User: The target is a RapZ C-terminal domain-containing protein from Prevotella.

Target sequence: MFDCRSTHNPGRYEPYKKLTGLDEPVIRFLEDDGEILTFLDSVYKLADAHVRRYIQRGFTSLMFCFGCTGGQHRSVYSAQHLAEHINKKFGIEVHIIHREQNITQTLEALK

Starting binder: QYYWDFVELTRDEDGRPGPPSLDGGDGEALFIDMDDDPIEVFVPDEDSVDSEELREAVAAQREVVREIRERRPDASISVTSRYAS

The predicted pose of the binder on its target:
């Protein structure tokens, strides 16, 4: 029996162990595989509902936390792309924290 | 060992964008575990579901979680909601 899930984790392959989801080889691997893109399509729907509530209710914070094992690949990719999705769709300022890499990025509000 | 990455929206009491807090503030925090293990789903506490708008948001969460589990049976998903009182 073949477990196709093991082929979707780039952290199991030596060339990707030292890379992250911000590096082109990992990005290309994940996008060529396609499962993370399908996953993110569903995550975007969930996130949209919560962002709309955040805006409507006047909350001071809304946070999405992605976690994974096996390296800094899928969670890094997902956080980066969700943040870009929210920033583009809602035009609001979004912070991205890649904790293990000690990176904090801010996507500024549009107009 | 889990690797955590965050996307955070923040604003101060005047509605201006603020620095990241990572403590969740007055709003919601959603934890999405992408491990190869089975999906773990945490839905909002029933005591926090007290309006039609909130019920619709919970239903949307459950539908999206169902779609994710169907497409990615090996993904772990955790959703946590905090609502200001």
């Amino acid at each position: 029996m073949f477990d196709c899930r093991s082929t979707h984790n780039p952290g199991r392959y030596e060339p990707y162990k030292k890379l992250t989801g911000l590096d082109e080889p990992v990005i290309r691997f994940l996008e060529d595989d396609g499962e993370i893109l399908t996953f993110l399509d569903s995550v975007y729907k969930l996130a949209d509902a919560h962002v709309r509530r955040y805006i409507q209710r006047g909350f001071t914070s809304l946070m999405f936390c992605f976690g994974c094992t096996g390296g800094q690949h899928r969670s890094v990719y997902s956080a980066q792309h969700l943040a870009e999705h929210i920033n583009k769709k809602f035009g609001i300022e979004v912070h991205i924290i890649h904790r293990e890499q000690n990176i904090t990025q801010t996507l500024e509000a549009l107009k | 060992q889990y690797y955590w990455d965050f996307v955070e929206l923040t604003r101060d009491e005047d509605g201006r964008p603020g620095p990241p807090s990572l403590d969740g503030g007055d709003g919601e925090a959603l934890f999405i575990d992408m491990d190869d293990d089975p999906i773990e789903v945490f839905v909002p506490d029933e005591d926090s579901v007290d309006s039609e708008e909130l019920r619709e948001a919970v239903a949307a969460q459950r539908e999206v979680v169902r779609e994710i589990r169907e497409r990615r049976p090996d993904a772990s998903i955790s959703v946590t909601s905090r609502y200001a009182s």

Expert: All structures and binding effects here are computed, with none measured.

User: Is T10A+A29Q+L54E predicted to bind better, worse or the same as the start? Binder Thr10 grazes the target, Ala29 rests on target Met63, and Leu54 has no steady contact.

Expert: The same, so the start remains the baseline. Binder Gln29 keeps the Met63 contact and Glu54 forms a salt bridge with target Arg57, without evident net gain.

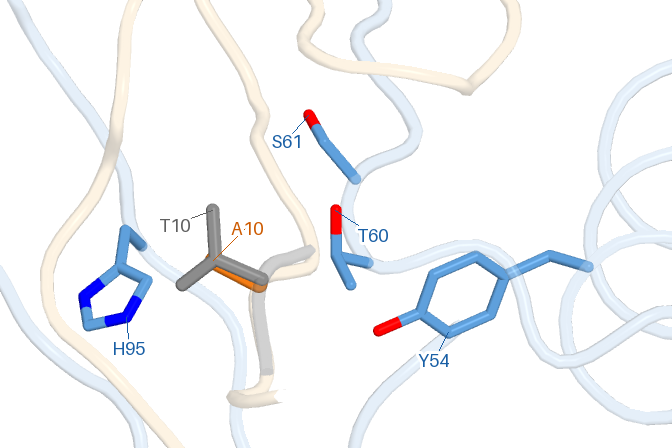
T10A beside target Tyr54, Thr60, Ser61 and His95, with the old side chain gray, the new orange and target residues blue. In every panel, a dashed line is a polar contact in that particular model; the text follows the consensus of the predictions, so the two can differ.

User: Any predicted benefit from F6W? Phe6, in the binder's first strand, lies against target Met63, Cys65, Ile97 and Arg99.

Expert: None, it's a liability. No reliable pose emerges, perhaps because the larger indole crowds this site.

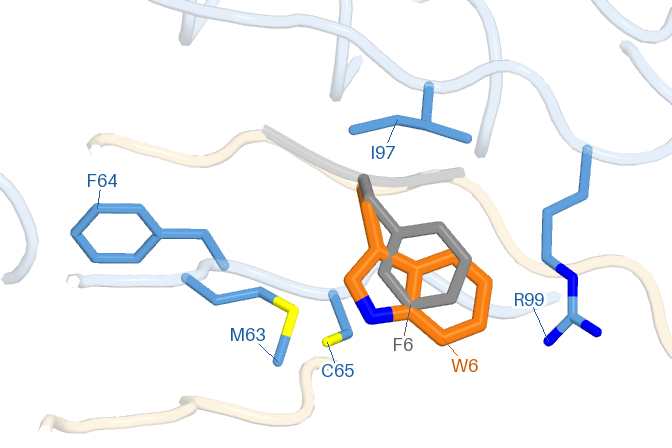
F6W with target Met63, Cys65, Ile97 and Arg99.

User: Does V7I+E28Q+Y83E reduce the predicted hold? Binder Val7 nestles against target Phe64, Ala79, Leu82 and Ala83. Glu28 bonds with target His50 and Arg53, while Tyr83 has no steady partner.

Expert: Yes, the hold is reduced and the pose uncertain. Extra bulk at binder position 7 or the lost charge at 28 could be responsible.

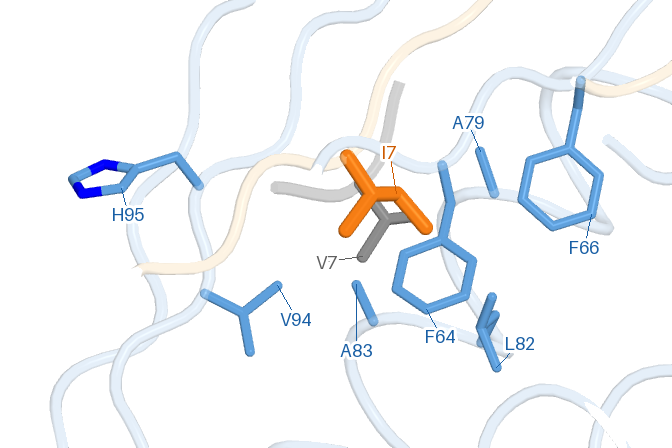
V7I with target Phe64, Ala79, Leu82 and Ala83.

User: Does V79I improve predicted binding? Val79, in the binder's fourth strand, makes no steady target contact.

Expert: No, it stays about the same. Isoleucine only brushes target His50, probably too lightly to matter.

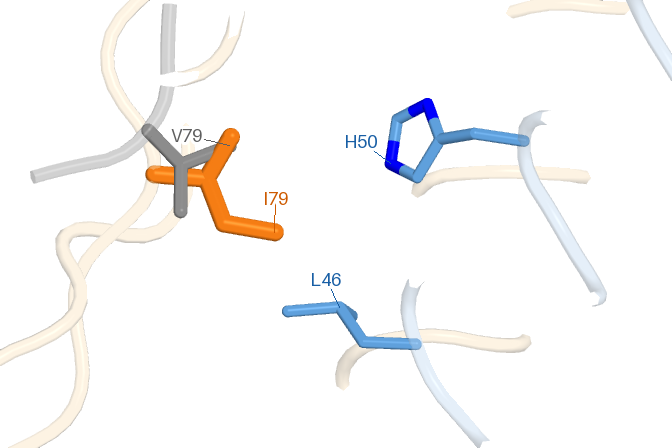
V79I near target Leu46 and His50.

User: How does Y2F+T10S+E28W compare with the baseline? Binder Tyr2 lies along target Gly67, Cys68 and Thr69, Thr10 grazes the target, and Glu28 pairs with target Arg53.

Expert: It is predicted to be worse, with no dependable pose. Tryptophan cannot supply that salt bridge, though the other edits may contribute.

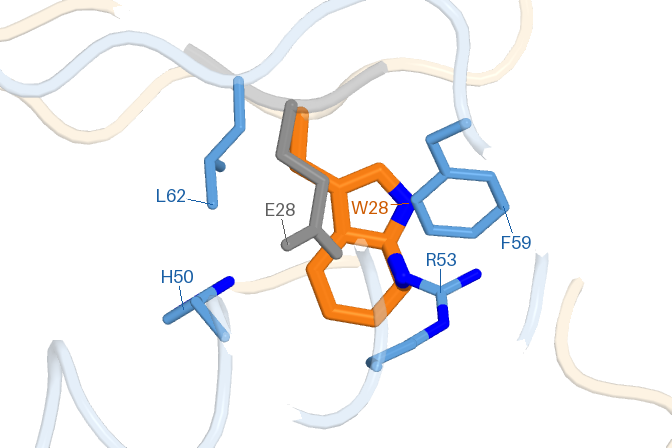
E28W with target His50, Arg53, Phe59 and Leu62.

User: Is anything gained from P20H+F31V+V64H? Binder Pro20 touches target His95, Phe31 covers target Cys65, and helix residue Val64 skims target Leu46.

Expert: No, it's a predicted liability, and the binder cannot be placed confidently. Lost nonpolar packing may explain it, but no edit can be singled out.

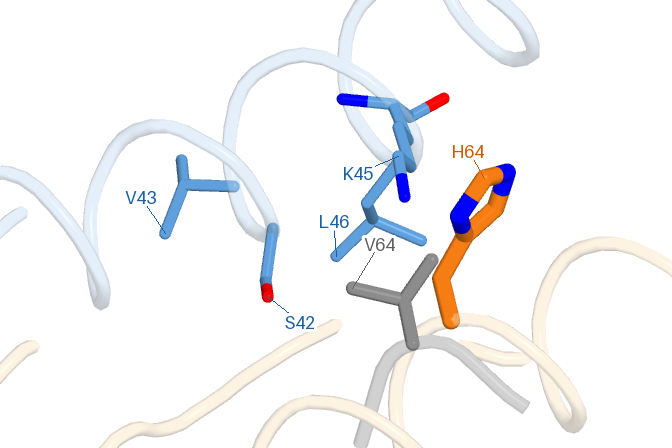
V64H laid onto the earlier pose, near target Ser42, Val43, Lys45 and Leu46.

User: Does V7E weaken the hold? Binder Val7 has a backbone hydrogen bond to target Phe64 and fills the nonpolar pocket beside it.

Expert: Yes, the predicted hold weakens, leaving no trustworthy pose. Burying a carboxylate among hydrophobic side chains is probably costly.

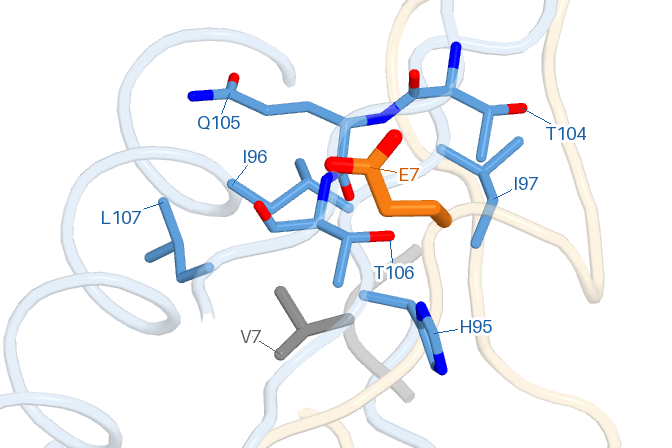
V7E laid onto the earlier pose, with target residues including His95, Ile96 and Ile97.

User: Does L9Y help? Leu9, further along the same binder strand, sits among target Val51, Tyr54, Leu62, Ile92 and Val94.

Expert: No, predicted binding is worse and the pose unresolved. Tyrosine is likely too long or too polar for this pocket.

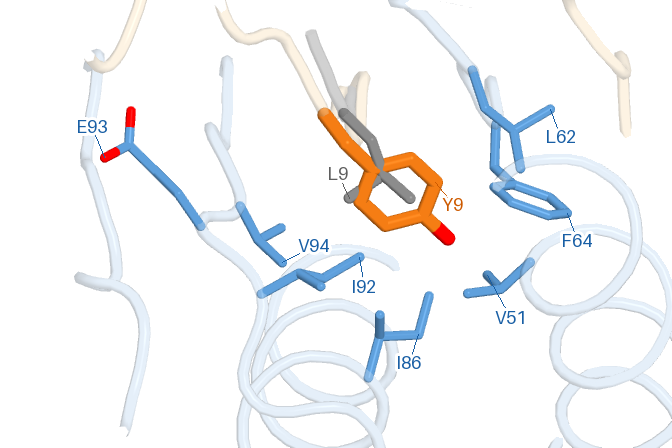
L9Y with target Val51, Leu62, Ile92 and Val94.

User: Where does F6I+E8Q+D50E stand? Binder Phe6 contacts target Met63, Cys65, Ile97 and Arg99. Glu8 hydrogen-bonds to target Ser61, and loop residue Asp50 has no steady partner.

Expert: It is predicted to be better and becomes the baseline. Binder Ile6 and Gln8 keep the same contacts and Glu50 adds none, so contacts don't explain the gain. Isoleucine's preference for strands might help.

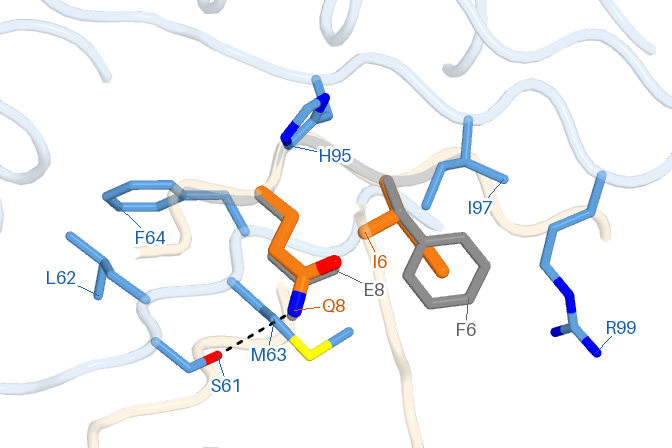
F6I and E8Q with target Ser61, Met63, His95, Ile97 and Arg99.

User: Any benefit from D5Q+Q8K+D12A? Binder Asp5 hydrogen-bonds to target Ser75 and His98, Gln8 to target Ser61, and Asp12 makes no steady contact.

Expert: None, it's a large predicted liability, without a credible pose. Longer side chains at binder positions 5 and 8 may disrupt those bonds, though their effects can't be separated.

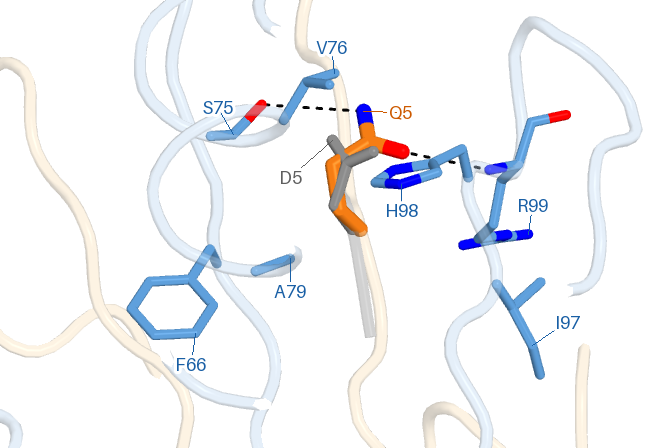
D5Q with target Phe66, Ser75, Val76 and His98.

User: Does Y2R+P38S+L54E loosen the hold? Binder Tyr2 rests on target Gly67, Cys68 and Thr69, whereas Pro38 and Leu54 lack steady contacts.

Expert: No, the predicted hold becomes firmer, making this the baseline. Binder Glu54 forms salt bridges with target Arg53 and Arg57. Arg2 makes little contact, while binder Tyr3 shifts onto target Cys65 and Phe66, and Trp4 gains a backbone bond to Phe66. L54E appeared earlier without a net gain, so the rearranged N-terminus may matter.

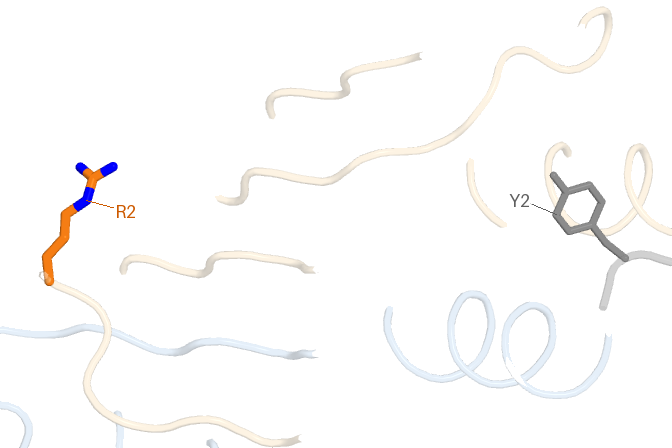
Y2R, with the old binder laid onto the new pose and no target residue near enough to draw.

User: Does Q1R+E28V+I39L improve binding? Binder Gln1 brushes target Arg99, Glu28 pairs with target Arg53 and touches Phe59, and Ile39 meets target Leu46.

Expert: No, it is predicted to bind worse. Binder Arg1 gains a salt bridge to target Glu100, but Val28 loses the one to Arg53, Leu39 hardly reaches Leu46, and Trp4 loses its bond to Phe66. Those losses probably outweigh the gain.

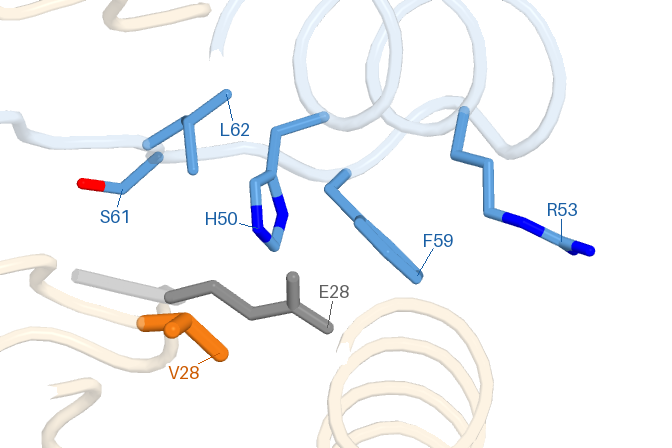
E28V with target His50, Arg53, Phe59 and Ser61.

User: Is A75I better, worse or the same? Ala75 lies in a binder loop, without steady target contact.

Expert: Better in the predictions, and it becomes the baseline. Binder Ile75 reaches target Phe39, likely covering hydrophobic surface that alanine cannot, although a few contacts fade elsewhere.

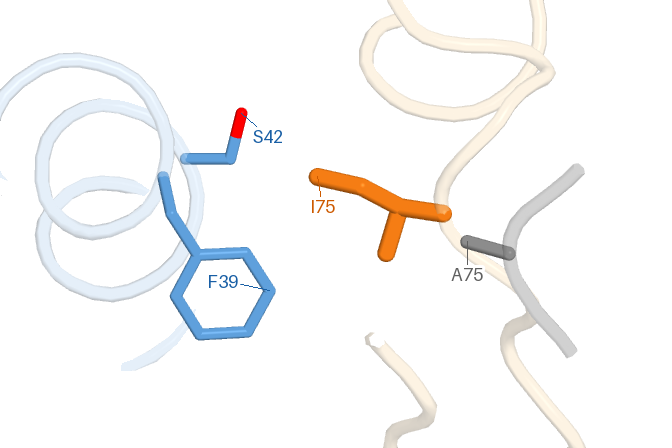
A75I beside target Phe39 and Ser42.

User: Does G18V+G24A+Q61M bring any benefit? Binder Gly18's backbone bonds to target His95 and Gly24 skims target Met63. Helix residue Gln61 hydrogen-bonds to target His50 and Arg53.

Expert: No predicted benefit, no harm. Binder Val18 keeps the backbone bond, and Met61 retains glutamine's packing without its hydrogen bonds. These may be dispensable, or offset by a new bond from binder Thr10 to target His95.

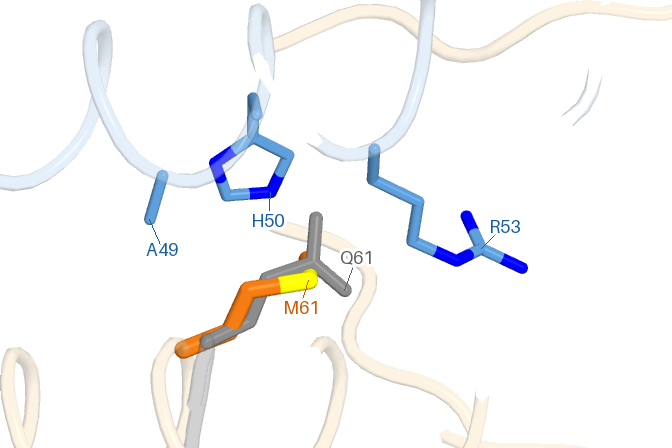
Q61M with target Ala49, His50 and Arg53.

User: Does R11T+E13R+D37N reduce the hold? Binder Arg11 bonds to the backbone of target Tyr54, Phe59 and Thr60, but lies near target Arg57. Asp37 is near target Glu35, and Glu13 has no steady partner.

Expert: No, the predicted hold is essentially unaffected. Both like-charge pairings disappear, but of those bonds binder Thr11 keeps only the one to Phe59. Less repulsion may balance the lost bonds.

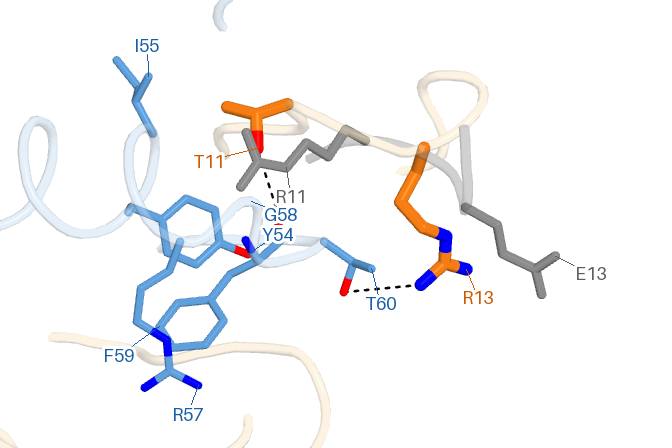
R11T and E13R with target Tyr54, Arg57, Phe59 and Thr60.

User: Does L30A make binding better? Leu30, in the binder's second strand, contacts target Leu46, His50 and Phe64, with backbone bonds to Met63 and Cys65.

Expert: No, predicted binding stays about the same. Binder Ala30 keeps the backbone bonds and the Phe64 contact, suggesting that strand pairing matters more here than side-chain size.

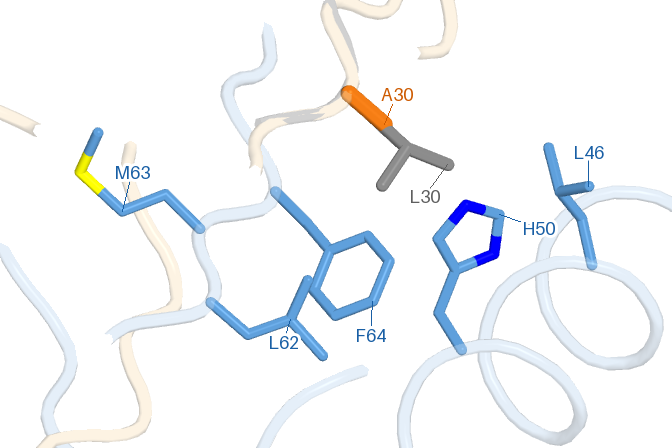
L30A with target Leu46, His50, Met63 and Phe64.

User: Which design is best overall?

Expert: The baseline carrying Y2R+F6I+E8Q+P38S+D50E+L54E+A75I. It is predicted to bind far better than the start, with a confidently modelled interface.

Final sequence: QRYWDIVQLTRDEDGRPGPPSLDGGDGEALFIDMDDDSIEVFVPDEDSVESEEEREAVAAQREVVREIRERRPDISISVTSRYAS

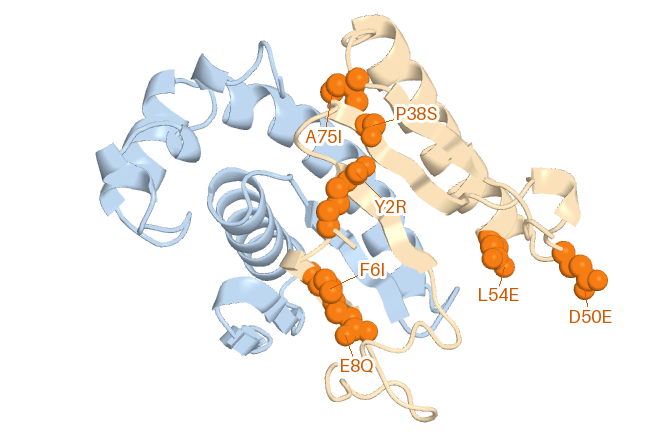
The final complex, with the target pale blue, the binder pale orange and side chains that differ from the start as orange spheres.

User: What does this target want from a binder?

Expert: The predictions favor backbone pairing of the binder's first two strands with the target strand from Ser61 to Gly67, the first also pairing with target His95 to Arg99.

On the binder, they favor compact hydrophobic residues at Val7 and Leu9, and isoleucine at 75 against target Phe39. Position 6 accepts phenylalanine or isoleucine. Asp5 and Gln8 supply hydrogen bonds, while Glu28 and Glu54 complement target Arg53, though support for these comes from combined edits.

The substitutions to avoid are tryptophan at binder position 6, glutamate at 7 and tyrosine at 9. Every variant replacing Glu28 also fares worse in the predictions, always alongside other edits. Binder positions 30 and 79 appear more forgiving.